The target is a bacterial YgjP-like metallopeptidase domain-containing protein.

Target sequence: MRKSKPKTKAALKTLINSWAQEIKVVPKQIRVQEMRNKWASCSTSGWISFSSDLLYKSRKFQDYVIIHELLHLKIPNHGKLFKSMMNAFCPNWERAEIIFNKNSPSNK

Starting minibinder, 84 residues: NNLPVSPGEISFAKKQLREILKWLKANGIAEDDPIYSYPKRAYDELKEAERTGDLERARELVEKAKRAEKVKLAKREELERAQQ

Folding the sequences together gives this model.
Amino acid sequence: MRKSKPKTKAALKTLINSWAQEIKVVPKQIRVQEMRNKWASCSTSGWISFSSDLLYKSRKFQDYVIIHELLHLKIPNHGKLFKSMMNAFCPNWERAEIIFNKNSPSNK
Amino acid sequence: NNLPVSPGEISFAKKQLREILKWLKANGIAEDDPIYSYPKRAYDELKEAERTGDLERARELVEKAKRAEKVKLAKREELERAQQ
């Protein structure tokens, strides 16, 4: 049985790339860095950044944030199609969305 | 769910996924689009799970087929709105 080493930036970046391949999206660049007020962001140049604080969150929450941001490369709004694709890749995503919207990486 | 996936459920899901893929192609959805690739992967993996007797995986893929149907319906609604 494989053992996961999910607590490094490298491991998180591997997970992000794995999701990008599964979803069939091609981000220009993926960065994992410290971010205090956001779980993820996309720059005007098309780079996607993810908060390194994700390393301390559950795998389910990590998947939600990754899928949510990657899907925006193809689906720009949160309409019915976006929600259906979120449900397809991340079943039961609504609980993670509540956490995502209430909690940002704390400035505490 | 708790119950073993039945051959009938597998057969229905395969047919459902084929019909989804046919509809997507007829409506111009590219094969590299996530809307297409999701049901395509589910279909290919369901055939493999069936062939190898991996019933737990087959159950998961039957559920993915149901989600793919919801995606298709959402895309259909989007296309219908664009025609107005």

The site is mostly helical. It combines the target's nonpolar I23, L81, M85, A88 and F89 with polar and charged residues, including E22, K24, K74, K80 and S84. The binder meets it with helices 2 and 3.

All structures and binding effects described here come from computation rather than measurement. Each variant makes replacements in the running best binder, and they are carried forward only if it ranks better.

## Variant 1

What does S37P/E78L, one replacement in each contacting helix, do?

Result: It ranks far worse. Binder S37 rests against target K24 and E78 grazes target L81, but the variant has no reliable bound arrangement. Proline may distort helix 2, although its effect is not isolated.

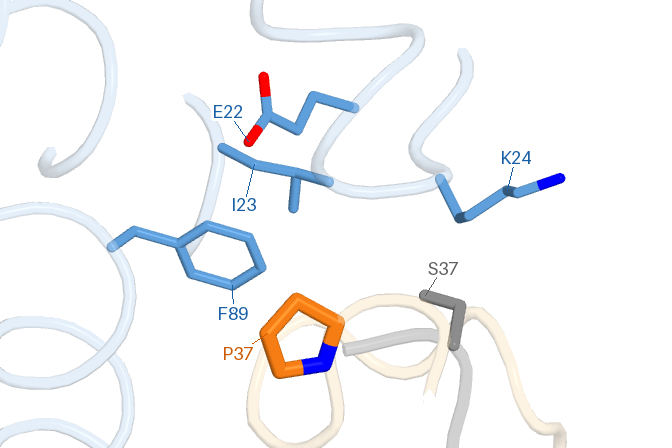
S37P overlaid on the earlier pose near target K24, with the old side chain gray, the new one orange and target residues blue. The close-ups each come from a single predicted structure, whose polar contacts are dashed; the description keeps to bonds found in a majority of the models.

## Variant 2

How does K70Q/V71I fare in helix 3?

Result: It is a better predicted binder and becomes the running best. Position 71 still lies against target S84 and M85, where isoleucine's extra carbon may fill space better. Position 70 still only brushes target S84. Binder R41 loses its packing against target E22 but keeps their salt bridge.

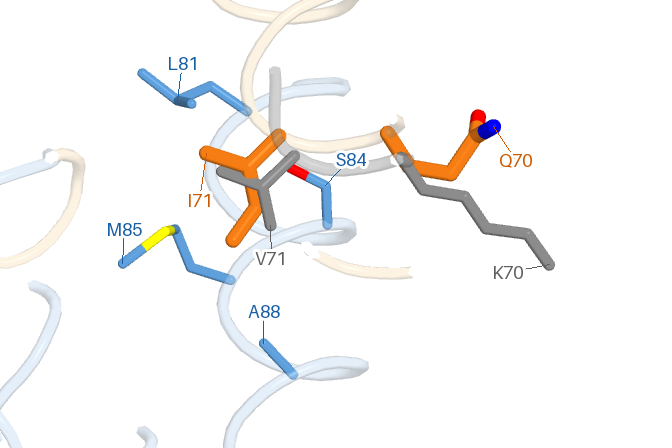
V71I and K70Q beside target S84 and M85.

## Variant 3

What follows from the charged replacements P34E/E78R?

Result: Predicted binding is greatly reduced, with no dependable pose. Binder P34, in helix 2, sits against target I23 and K74. Glutamate may be costly beside that isoleucine, and the charge reversal at 78 could also matter.

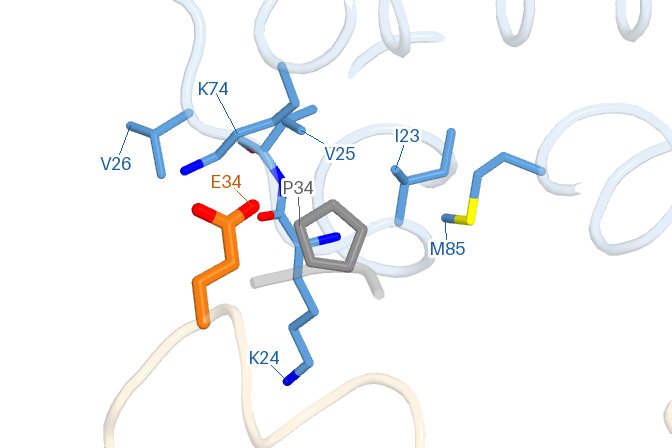
P34E overlaid on the earlier pose near target I23 and K74.

## Variant 4

How does helix 3 respond to I71F/A74T/K75L?

Result: The variant ranks far worse and cannot be placed with confidence. The original residues cover target K80, L81, S84 and M85. Added bulk at 71 and 74 may crowd this meeting of helices.

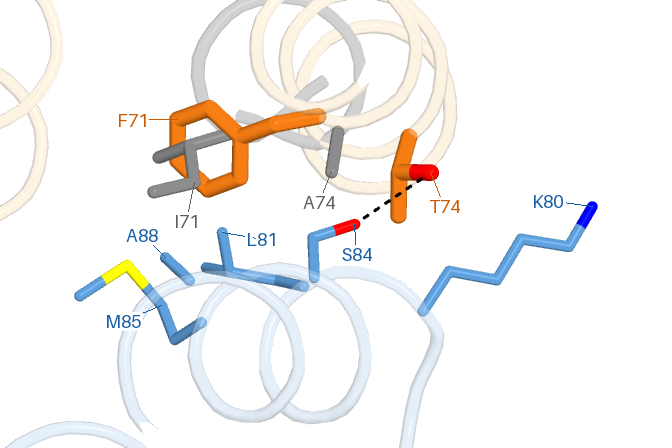
I71F and A74T beside target K80, L81, S84 and M85.

## Variant 5

What happens with P34V/Y38I in helix 2?

Result: It is a much poorer predicted binder, with an uncertain pose. Binder Y38 lies against target A88 and F89 and hydrogen-bonds to the A88 backbone. Isoleucine lacks both ring and hydroxyl, which may explain part of the loss.

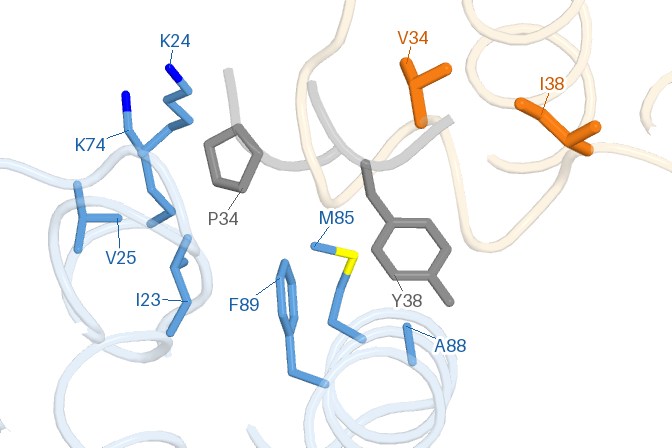
P34V and Y38I overlaid on the earlier pose near target I23, A88 and F89.

## Variant 6

Does Y38M/R41K change the ranking?

Result: It ranks far worse, and no trustworthy complex emerges. Methionine removes the ring beside target F89. Lysine keeps the charge at 41 but may not reproduce arginine's salt-bridge geometry with target E22.

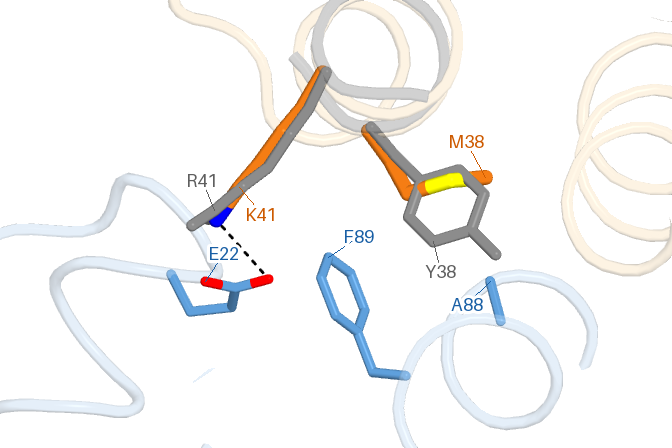
Y38M and R41K beside target E22, A88 and F89.

## Variant 7

What does S37E/I71L bring?

Result: It is predicted to weaken binding greatly, leaving the new contacts unknown. Glutamate might seem suited to target K24, and leucine matches isoleucine in size. Different branching against target S84 and M85 could matter, but the contacts do not settle the cause.

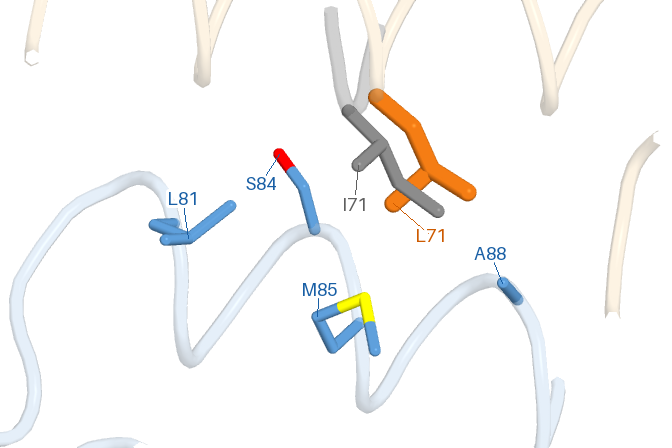
I71L beside target S84 and M85.

## Variant 8

Farther along helix 3, what about E77M/E78D?

Result: Predicted binding is sharply reduced, and the binder has no clear placement. Binder E77 forms a salt bridge with target K80 that methionine cannot make. This seems a likelier cause than shortening E78, which hardly reaches the target.

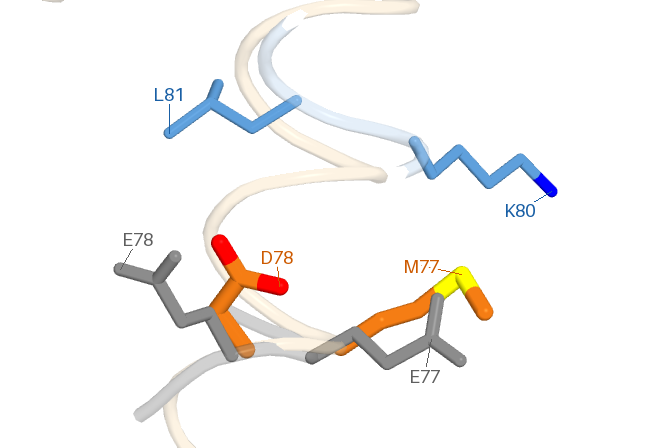
E77M and E78D beside target K80 and L81.

## Variant 9

How does Y38D/R41A compare?

Result: It ranks far worse, without a credible pose. The ring against target A88 and F89 and the charge paired with target E22 both disappear. Aspartate is also probably ill suited to that nonpolar patch.

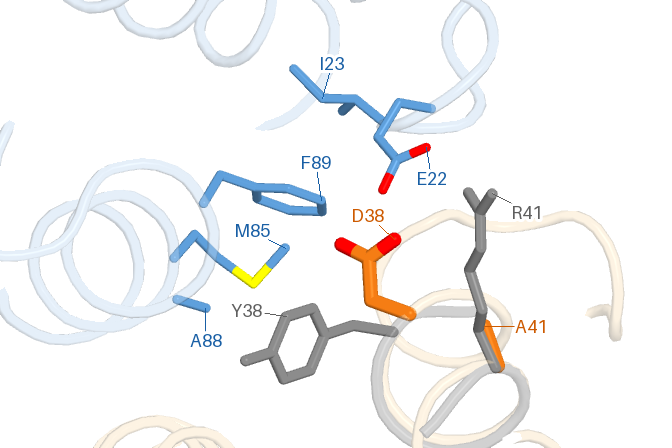
Y38D and R41A overlaid on the earlier pose near target E22, A88 and F89.

## Variant 10

What is the effect of Y38F/R41H/A74V?

Result: It is predicted to diminish binding greatly, and its pose is unreliable. The ring at 38 survives, but the shorter, mostly neutral histidine is probably a poor partner for target E22. Valine may also crowd target K80 and L81.

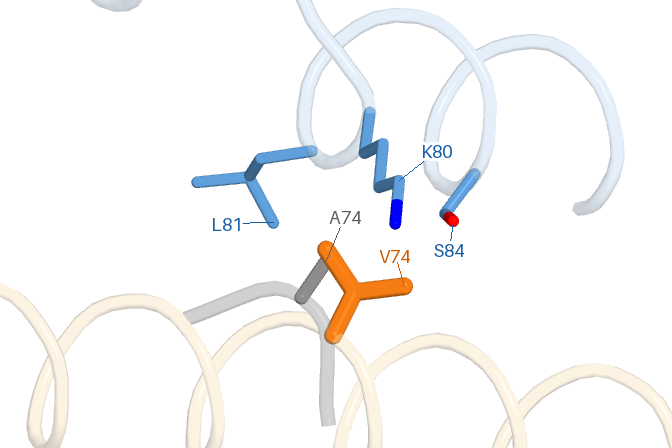
A74V beside target K80, L81 and S84.

## Variant 11

Where does S37M/Y38F rank?

Result: It ranks worse. Position 37 still meets target K24, and F38 retains the packing against target A88 and F89, but the backbone hydrogen bond is gone. Either the missing hydroxyl or the larger residue at 37 could be responsible.

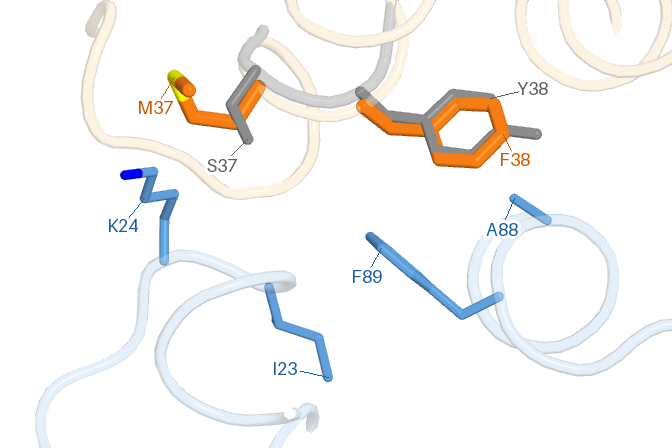
Y38F and S37M beside target K24, A88 and F89.

## Variant 12

What comes of D32E/I71T/A74N?

Result: It is a far poorer predicted binder, with no settled pose. Binder D32, in a loop, only skims target K24. The likelier problem is the added polarity at 71 and 74, which face target M85 and L81.

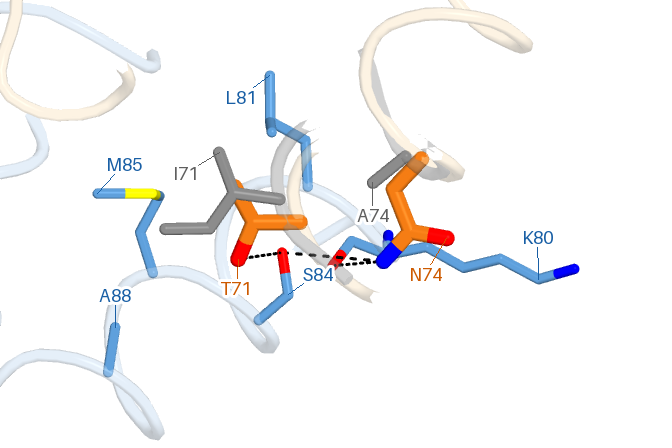
I71T and A74N beside target K80, L81, S84 and M85.

## Variant 13

How does D32Q/Y38M/A74Q perform?

Result: Predicted binding is greatly reduced, and the new contacts cannot be assigned. The variant removes a loop charge near target K24, drops the ring at 38 and enlarges the residue against target K80 and L81. Any of these could contribute.

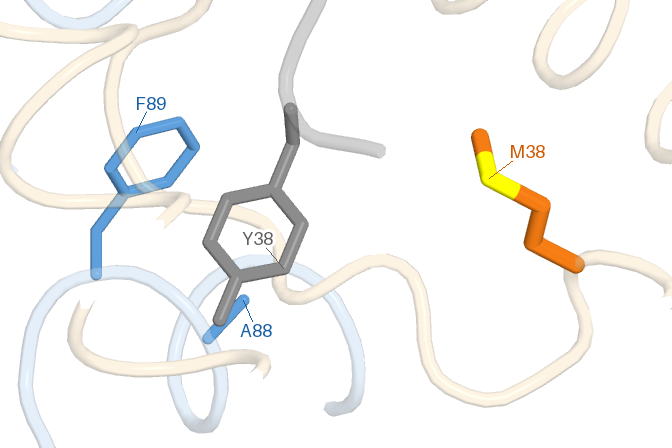
Y38M overlaid on the earlier pose near target A88 and F89.

## Variant 14

What does P34L/Q70K, which restores the starting lysine, do?

Result: It is predicted to weaken binding. L34 keeps proline's contacts and adds target M85, but binder I35 loses M85, and binder R67 loses target A88 and P91. Leucine may gain its contact by shifting other parts of the interface, though the reversion could also count.

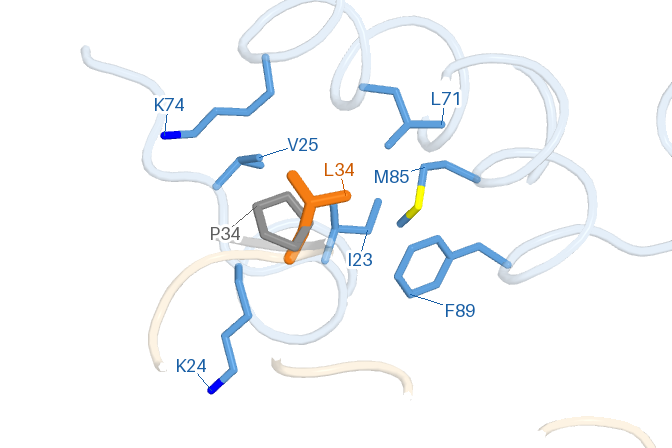
P34L beside target I23, K74 and M85.

## Variant 15

What happens with two alanines, S37A/E56A?

Result: Predicted binding is improved, making this the running best. A37 stays against target K24, and binder R41 regains its packing on target E22. Position 56, in helix 3, has no lasting target contact before or after. Alanine favors helices, so either replacement may steady the binder's fold.

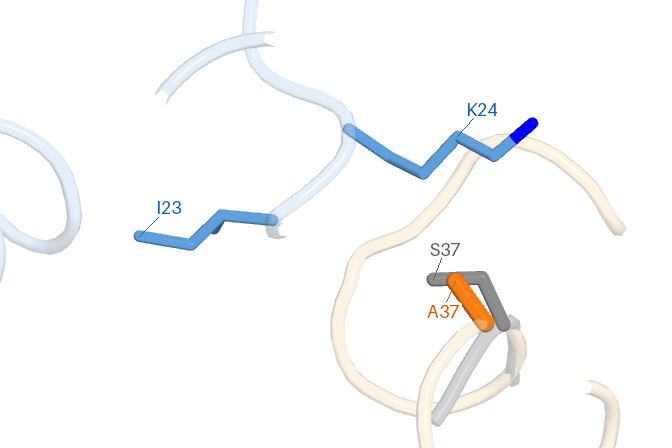
S37A beside target I23 and K24.

## Variant 16

How does R67H/I71Q/A74V fare along helix 3?

Result: It ranks far worse and lacks a convincing pose. Histidine may not match arginine's reach to target A88 and P91. Glutamine adds polarity near target M85, and valine adds bulk near target L81, so the cause is not isolated.

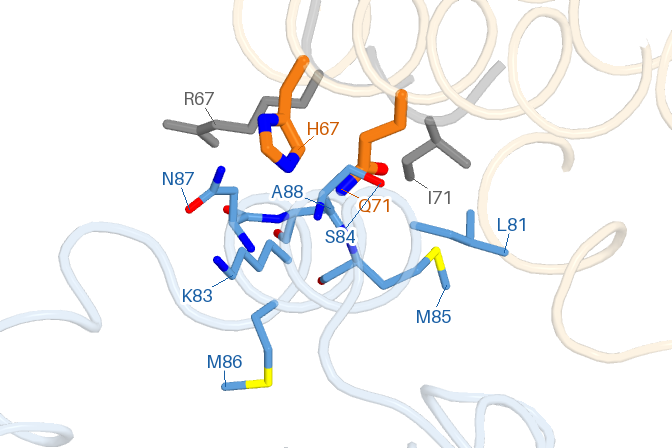
I71Q and R67H overlaid on the earlier pose near target S84, M85 and A88.

## Variant 17

What is the outcome of P34I/E78D?

Result: Predicted binding is essentially unchanged, so the running best stays. I34 keeps target K74 and trades target I23 for K24, I75 and M85, while binder R41 loses its packing on target E22. Position 78 still only grazes target L81. Gains and losses may cancel.

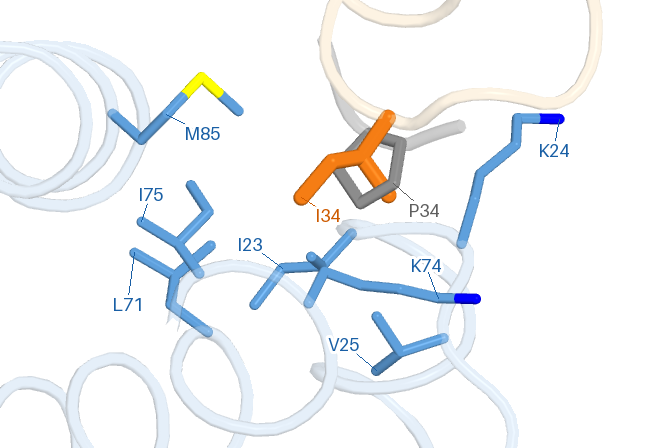
P34I beside target K24, K74, I75 and M85.

## Variant 18

What does P34I/R67M/K75L do?

Result: It is predicted to boost binding and becomes the running best. I34 keeps target I23 and K74 and adds K24, M85 and F89. M67 holds target A88 and exchanges P91 for N87, while L75 gives target L81 a nonpolar partner.

Target K74 gains a salt bridge with binder D33 and packing from binder I35. Binder R41 swaps its packing on target E22 for a hydrogen bond to that residue's backbone. Broader hydrophobic coverage may explain the gain, but no replacement can be credited alone.

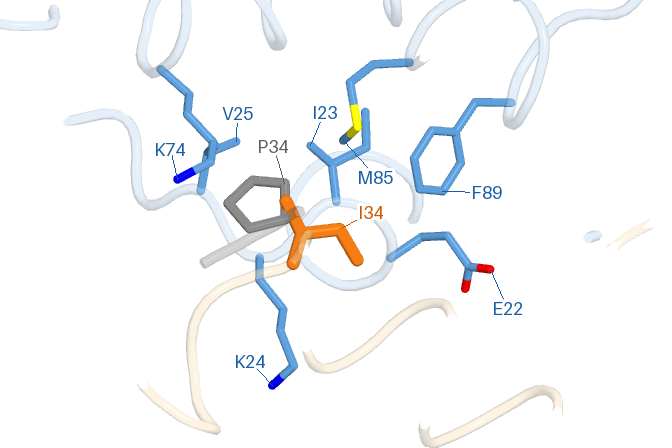
P34I beside target I23, K24, K74, M85 and F89.

## What this target wants

The overall best carries P34I/S37A/E56A/R67M/K70Q/V71I/K75L and ranks far better than the start.

Final sequence: NNLPVSPGEISFAKKQLREILKWLKANGIAEDDIIYAYPKRAYDELKEAERTGDLARARELVEKAKMAEQIKLALREELERAQQ

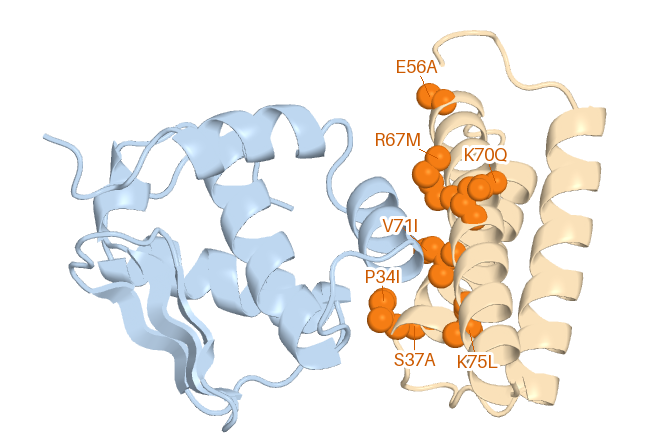
The final complex, with the target pale blue, the binder pale orange and side chains that differ from the start as orange spheres.

The predictions favor a nonpolar center, with binder I34, I35, I71 and L75 covering target I23, L81 and M85, and binder M67 beside target N87 and A88. They also favor tyrosine at 38 against target A88 and F89, although its hydrogen bond is absent from the final model. Small residues appear to suit 37 and 74.

Around this center, the favored design pairs opposite charges: binder D33 with target K74, binder R41 with target E22, and binder E77 with target K80.

The predictions argue against replacing binder Y38, R41 or E77, enlarging A74, putting proline or long side chains at 37, placing a charge at 34, or exchanging I71 for leucine, an aromatic or a polar residue. Because every variant combines replacements, these preferences for single positions remain inferences.